The target is regenerating islet-derived protein 4-like, from Neobatrachia.

Target sequence: MSPAEEFDCQSYGHGAHLASILDSAEANIIASHISAYQKNQPVWSGLHDPDQIRRWKWTDGSMYNYRSWLPNQPDNNKGQEYCGELSCVENFLKWNDASCTLVHPYVCKFKP

Starting nanobody, numbered sequentially along the chain: QVQLVESGGGLVQAGGSLRLSCAASGRTDGIALMGWFRQAQGKEREFVATIIWVTGRTYYTNSVKGRFTISRDDATNTVYLQMNSLKPEDTAIYYCAASQFILPGYLDSPNAYDYWGQGTQVTVSS

In silico complex, binder last:
Amino acid sequence: MSPAEEFDCQSYGHGAHLASILDSAEANIIASHISAYQKNQPVWSGLHDPDQIRRWKWTDGSMYNYRSWLPNQPDNNKGQEYCGELSCVENFLKWNDASCTLVHPYVCKFKP
Amino acid sequence: QVQLVESGGGLVQAGGSLRLSCAASGRTDGIALMGWFRQAQGKEREFVATIIWVTGRTYYTNSVKGRFTISRDDATNTVYLQMNSLKPEDTAIYYCAASQFILPGYLDSPNAYDYWGQGTQVTVSS
Repeated sequence: MSPAEEFDCQSYGHGAHLASILDSAEANIIASHISAYQKNQPVWSGLHDPDQIRRWKWTDGSMYNYRSWLPNQPDNNKGQEYCGELSCVENFLKWNDASCTLVHPYVCKFKP
Repeated sequence: QVQLVESGGGLVQAGGSLRLSCAASGRTDGIALMGWFRQAQGKEREFVATIIWVTGRTYYTNSVKGRFTISRDDATNTVYLQMNSLKPEDTAIYYCAASQFILPGYLDSPNAYDYWGQGTQVTVSS
């Protein structure tokens, strides 16, 4: 994600962020919404590596316990992939690392 | 799981008013938005209005702007649709909908909503 997408999510009100994905049930709901809207582009979640040390975090501060990377991911391809995208491969259920400068559709969620 | 129950539908003369209610129950603490869709006989379900739960920010389809008002009551987890200056074209089944997620640019699609009520009939006679 870029800072713009996180900022846009926060504009919906206190506690709004790019969506964290904390279990498989939540992952399936998010994937279903995205698939109904479009299937052609990856989608930003709140997954990022802000310190660029391969320590993945959610922008909303949720615990990074649930993991659903595509095989052999994250691979930091080209050395500048510090954001997690929901991949078109496997219908947005699996993740890939990607450049944070890419422009994608995105999903917001309120954290209490 | 969230359950949505609509009420307030009925028969009204053109130019009249109705107020629809939608009460949410169950696991309501994750609701990001609630709104209304409608479906006229032989047509697809169309967006009417939605409200961002936390801020109260509202969005309307153009054909109802200025006539319909969506509002919420935090204490009862209820949204309302105040429908004024009703026209025969407003005749439809009105459905309440809610979502845990916001897909920016996509709030007006039924597919952006997780939970749906049973619908309430609104009939506007000429």

All structures and effects described here come from computation, not experiment.

## Mutant 1

Should T55→L + F101→I + P104→W be made, predicted recognition of the target deteriorates sharply. In the starting design, T55 in CDR2 grazes target Y12 and G13. In CDR3, F101 lies against target E26, I29, I30, V107 and K109, and P104 against target Y12, Y106 and C108. The mutant has no reliable pose. Losing the phenyl ring or replacing compact proline with tryptophan could spoil the fit, but neither effect is isolated.

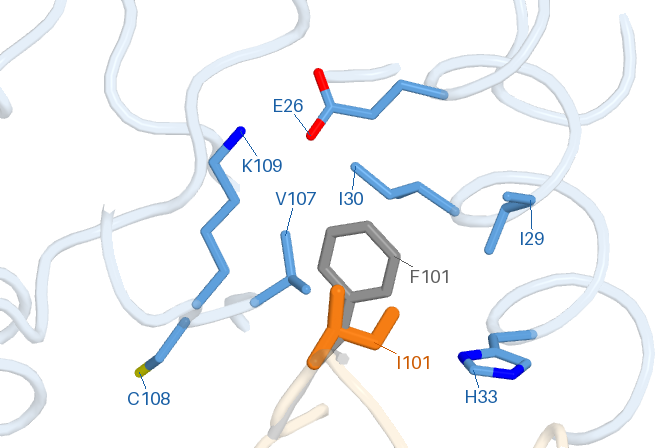
F101→I near target E26, I29, I30, V107 and K109, with the old side chain gray, the new one orange and target residues blue. These views use one predicted model apiece and draw its polar contacts as dashes; the discussion ignores those that don't recur across predictions.

## Mutant 2

Note: S99→Y is expected to weaken the complex. This CDR3 serine only brushes target H33. Tyrosine packs against that histidine, while binder D114 loses its hydrogen bond to it. The large ring may crowd the site, though the contacts do not settle the cause.

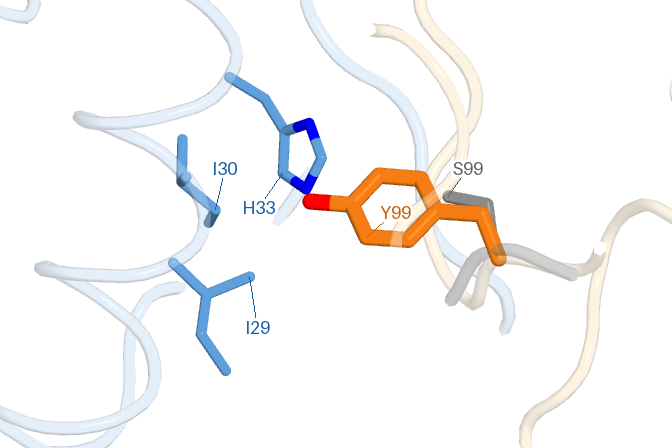
S99→Y beside target I29, I30 and H33.

## Mutant 3

When it comes to V54→L + F101→L + L103→K + D114→H, predicted binding gets worse. L54 in CDR2 still meets target F110. In CDR3, L101 reaches only target I30 and H33, giving up most of the phenylalanine's partners. K103 keeps the leucine's contacts with target H33, Y37 and V107, but brings a charge to a largely nonpolar patch. Binder positions 111 and 114 both lose hydrogen bonds to H33. New packing by binder I102 and N111 evidently does not compensate.

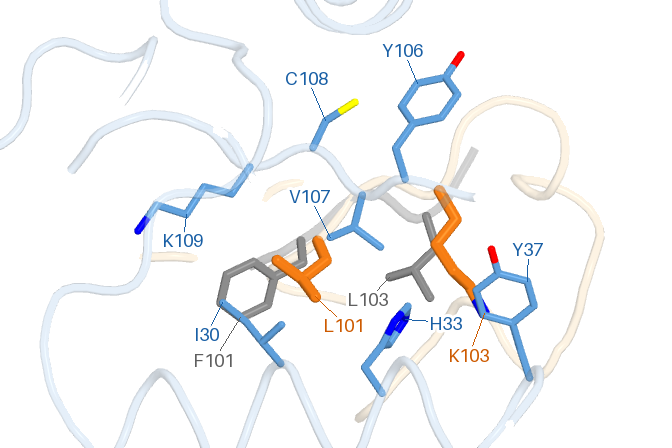
F101→L and L103→K among target I30, H33, Y37, V107 and K109.

## Mutant 4

I102→D is a large predicted loss for binding. This CDR3 isoleucine rests on target Y12 and forms a backbone-to-backbone hydrogen bond with C108, in a target strand. With aspartate, no dependable pose emerges. A carboxylate is costly to remove from water, so it probably suits this site poorly.

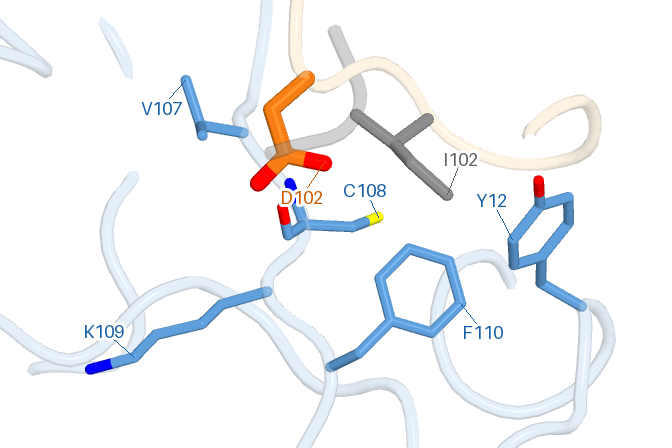
I102→D near target Y12, C108 and F110.

## Mutant 5

The D114→N variant roughly keeps its predicted affinity. Asparagine still lies against target H33 but lacks the aspartate's hydrogen bond. That bond therefore seems dispensable, and its loss is unlikely to explain mutant 2 by itself. The starting sequence remains the working design.

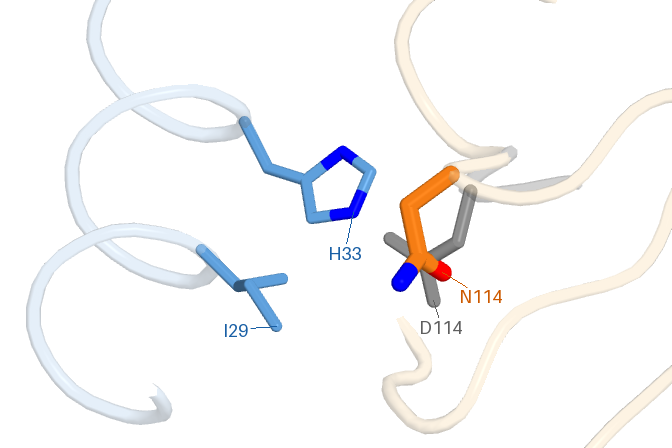
D114→N beside target I29 and H33.

## Mutant 6

Should T55→V be made, modelled recognition of the target improves. Threonine barely reaches target Y12 and G13, whereas valine packs against Y12. The two side chains have nearly the same shape, so the gain probably comes from presenting a methyl group instead of a hydroxyl to the aromatic ring. This mutant becomes the working design.

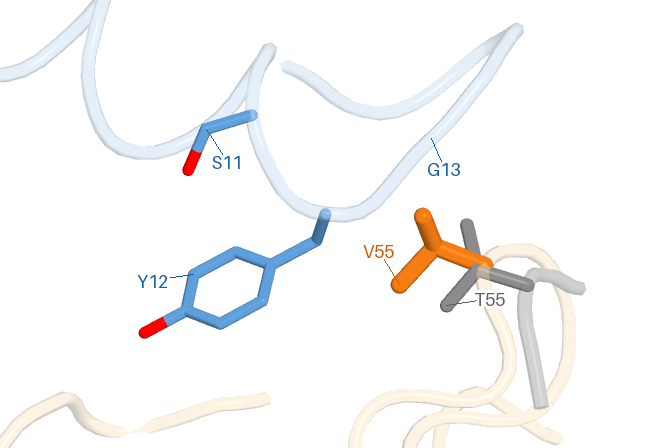
T55→V beside target S11, Y12 and G13.

## Mutant 7

Note: P104→I + S109→V + N111→F + D114→E is expected to weaken the complex severely. Of these CDR3 residues, P104 sits against target Y12, Y106 and C108, and S109 has no steady partner. N111 touches target A36 and, like D114, hydrogen-bonds to target H33. The mutant cannot be placed with confidence. Proline may help hold the loop's shape, but the other mutations could equally be responsible.

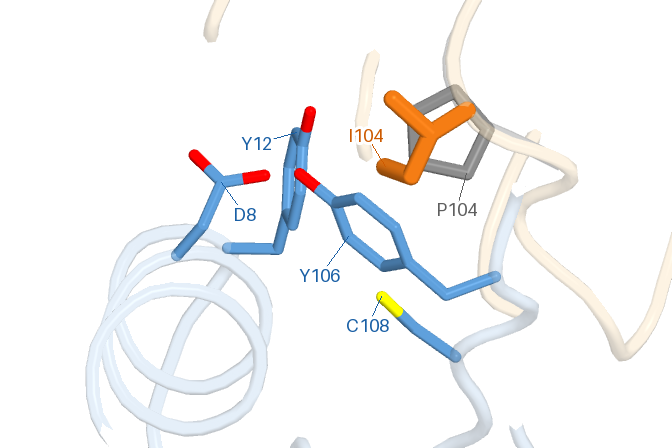
P104→I near target D8, Y12, Y106 and C108.

## Mutant 8

Now, with Y106→R + S109→L + A112→V, computed binding gets better. In CDR3, R106 packs on target Y37 as the tyrosine did, and L109 reaches the same ring, which serine did not. V112 turns a glancing contact with target H33 into packing. Binder F101 also gains H33, while L103 loses target I34. More nonpolar cover on this target helix plausibly helps, although no mutation can be credited alone. All three are carried forward.

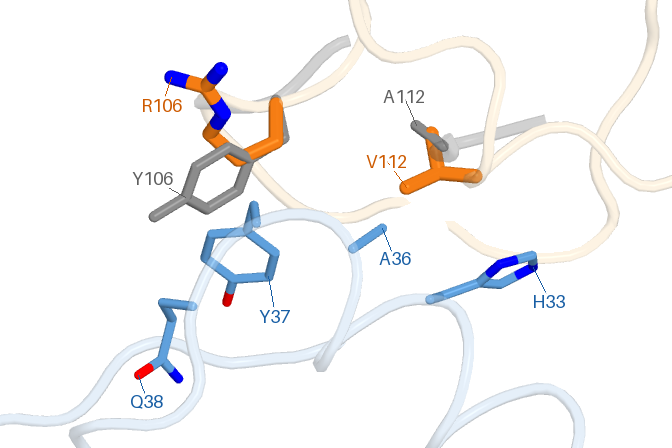
Y106→R and A112→V along target H33, A36 and Y37.

## Mutant 9

I102→A + L103→I + R106→L + V112→L is a major predicted loss for binding. In the working design, I102 covers target Y12, and the other three lie along the helix bearing target H33 and Y37. No credible pose survives. Alanine would offer Y12 little surface, and isoleucine at 103 moves a branch closer to the backbone, but the blame cannot be apportioned.

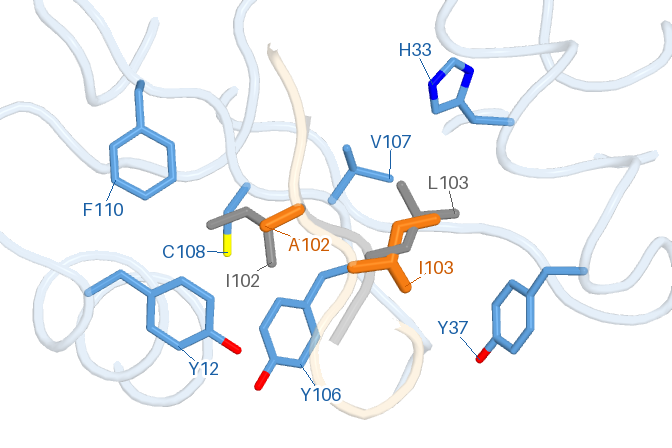
L103→I and I102→A near target Y12, H33, Y37 and V107.

## Mutant 10

The L103→F variant has about the same predicted affinity as the working design. Phenylalanine retains target H33, Y37 and V107 and adds I34, while binder F101 loses contact with H33. The site evidently has room for a ring, without a clear net benefit. The mutation is not kept.

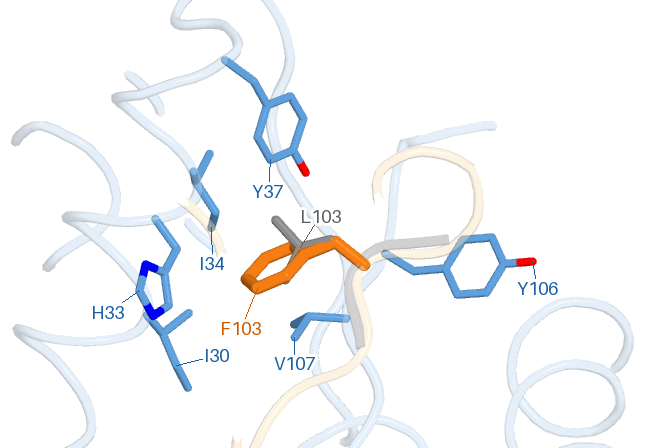
L103→F among target H33, I34, Y37 and V107.

## Mutant 11

Should L103→F + D108→H + N111→A + D114→S be made, predicted recognition improves. F103 again adds target I34. Binder position 108, also in CDR3, has no steady contact before or after. A111 preserves the backbone hydrogen bond to target H33 and the packing on A36, and S114 still hydrogen-bonds to H33. Binder V112 shifts from H33 to Y37, and F101 loses H33.

Since L103→F alone is neutral, the gain seems to need at least one of the other mutations, which remove two negative charges and shorten two side chains. The contacts do not show which. This mutant becomes the working design.

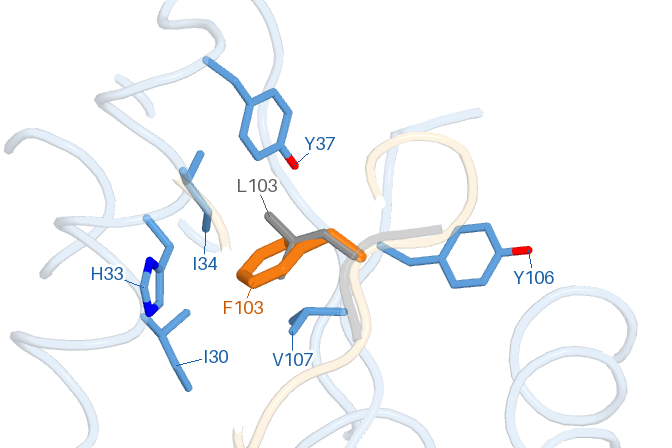
L103→F beside target I30, H33, I34, Y37 and V107.

## Mutant 12

Note: I52→L + V55→G + F103→W + Y113→K is expected to weaken the complex. In CDR2, L52 still meets target Y12, but G55 has no side chain to do so. W103 extends to target I30, and CDR3 position 113 still only skims H33. Binder I102 gains packing on target C108 and F110. More contacts need not mean a better fit: the lost valine or the bulky tryptophan may outweigh them.

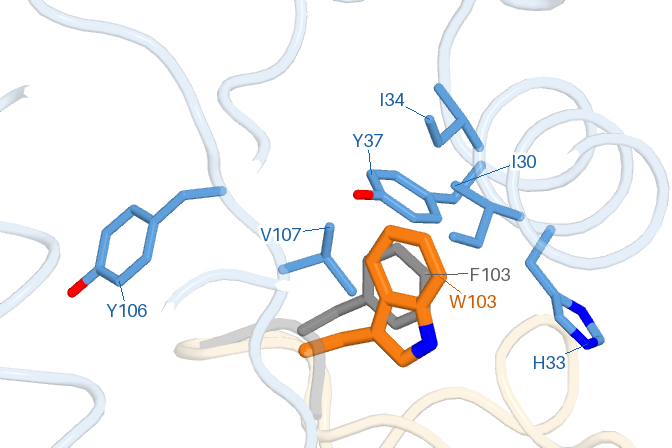
F103→W among target I30, H33, I34, Y37 and V107.

## Mutant 13

When it comes to I52→Q + F101→R + I102→S + P104→A, predicted binding gets much worse. I52, I102 and P104 all pack on target Y12, while F101 covers I29, I30 and V107 nearby on the target. The mutant finds no trustworthy pose. Making three of these side chains polar and shrinking the fourth probably strips away much of the interface's nonpolar core.

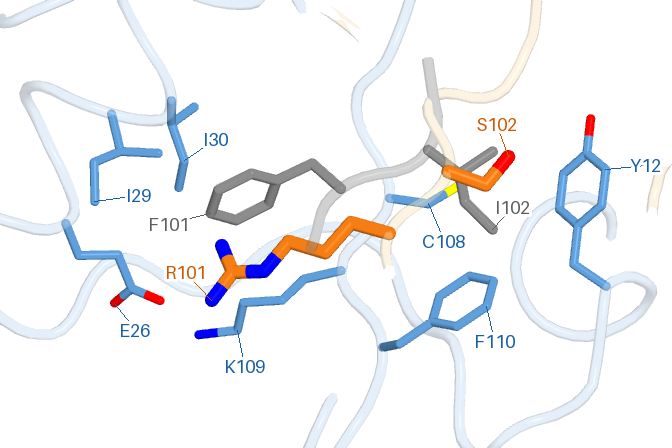
F101→R and I102→S near target Y12, E26, I29, I30 and C108.

## Mutant 14

V55→N + V112→H + S114→N is a predicted loss for binding. N55 stays against target Y12 and adds hydrogen bonds to the backbone of S11 and Y12. H112 trades target Y37 for packing and a backbone hydrogen bond with H33. N114 exchanges its bond to H33 for contact with target I29, and binder A111 leaves A36. Polar groups must shed water to pair up, so the new bonds may not repay the loss of two valines.

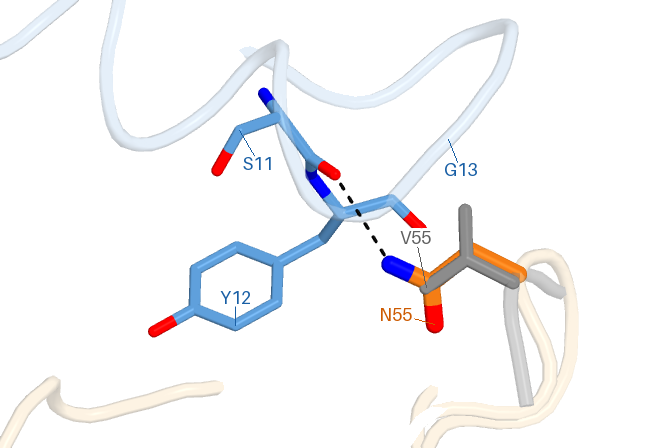
V55→N beside target S11, Y12 and G13.

## Mutant 15

The I52→V + R57→Q + I102→T + L109→F variant loses much of its predicted affinity. V52 and T102 still touch target Y12, T102 keeps the backbone bond to C108, and F109 stays on target Y37. However, Q57 in CDR2 lacks the arginine's hydrogen bond to the target S11 backbone, and binder F101 loses E26. These modest changes do not fully explain so large a drop; thinner nonpolar cover of Y12 may contribute.

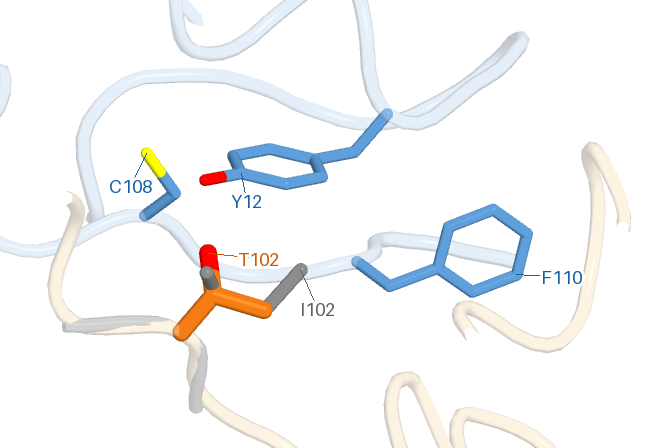
I102→T near target Y12, C108 and F110.

## Mutant 16

Should A111→G be made, modelled recognition continues essentially unaltered. Glycine gives up the packing on target A36 but keeps the hydrogen bond to H33, which needs only the binder's backbone. The methyl group appears to add little. The working design retains alanine.

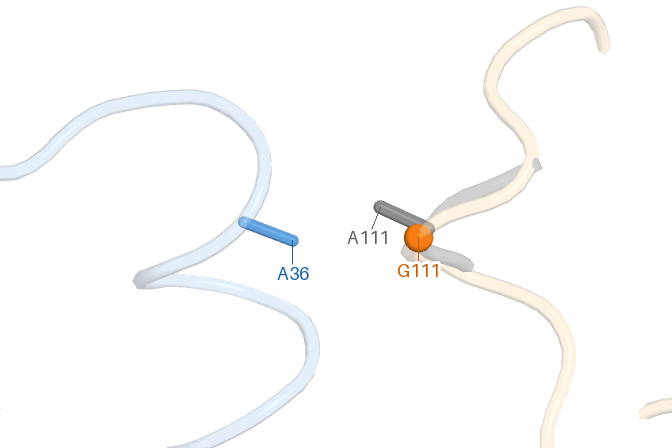
A111→G beside target A36.

## Mutant 17

Note: I52→D + R57→D + Y113→L + S114→T is expected to weaken the complex greatly. D52 scarcely reaches target Y12, D57 loses the bond to S11, and binder P104 also leaves Y12. L113 remains marginal, while T114 keeps the H33 bond and adds target I29. New contacts, from binder D29 to target P112 and binder Q100 to the target F110 backbone, suggest a shifted pose. The likeliest cause is the pair of carboxylates disrupting the region around Y12.

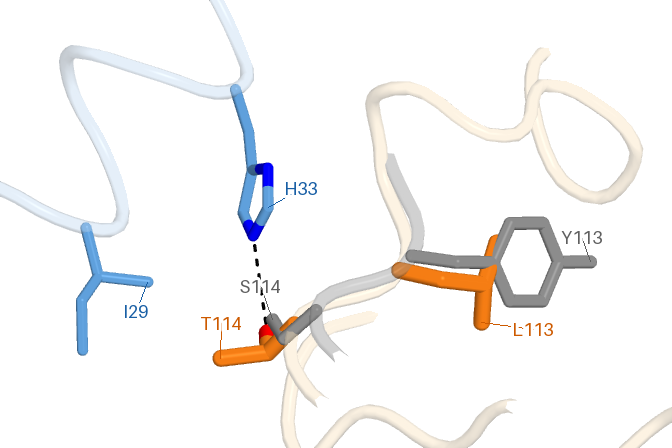
S114→T and Y113→L near target I29 and H33.

## Mutant 18

With G30→S, computed binding stays about where it was. Neither residue at this CDR1 position makes steady contact with the target, which probably explains why the added side chain matters so little. The mutation is not carried forward.

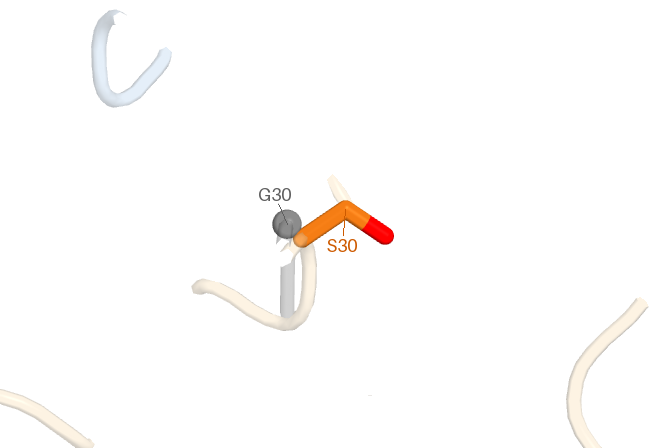
G30→S, with no target residue close enough to be drawn.

## Mutant 19

A32→L + F101→P + I102→L + S114→K is a heavy predicted loss for binding. In the working design, A32 in CDR1 rests on target F110, F101 spans a target helix and strand, I102 pairs with C108, and S114 bonds to H33. The mutant has no convincing pose. Proline removes the phenyl ring and restricts the backbone next to the C108 pairing, a plausible but untested cause.

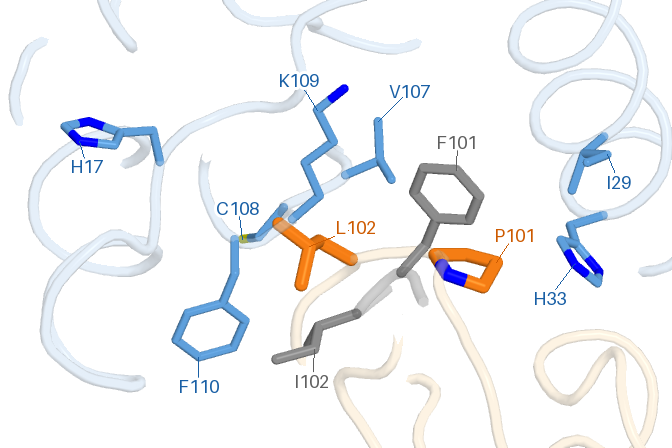
F101→P and I102→L, laid onto the earlier design's pose, near target I29, H33, V107, C108 and F110.

## The resulting design

The best design is mutant 11, which carries T55→V + L103→F + Y106→R + D108→H + S109→L + N111→A + A112→V + D114→S. It has a confidently modelled interface and is predicted to bind far better than the starting nanobody.

Final sequence: QVQLVESGGGLVQAGGSLRLSCAASGRTDGIALMGWFRQAQGKEREFVATIIWVVGRTYYTNSVKGRFTISRDDATNTVYLQMNSLKPEDTAIYYCAASQFIFPGRLHLPAVYSYWGQGTQVTVSS

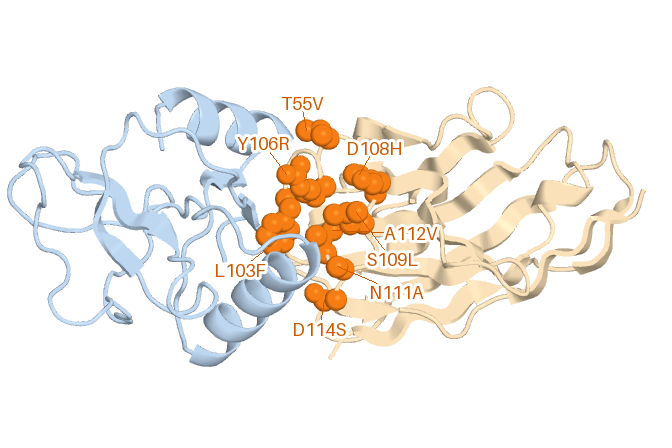
The whole final complex, with the target pale blue, the binder pale orange and side chains that differ from the start as orange spheres.

The predictions favor a largely nonpolar interface centered on CDR3. F101 covers target I29, I30 and V107, while I102 and P104 meet target Y12 and C108. Every mutant altering one of these three fares worse, although only I102→D is tested alone. CDR2 completes the cover of Y12 with I52 and V55, valine being preferred to threonine, and R57 bonds to the target S11 backbone. Binder A32 and V54 rest on target F110.

Along the target helix bearing H33 and Y37, the predictions accept leucine or phenylalanine at binder position 103 and favor R106, L109 and V112 as a group. Small residues suffice at 111, which bonds through its backbone, and at 114, whose hydrogen bond appears optional. The predictions disfavor tyrosine at 99, charge at 102 and, less certainly, polar replacements for the side chains packed around target Y12, even when these add hydrogen bonds.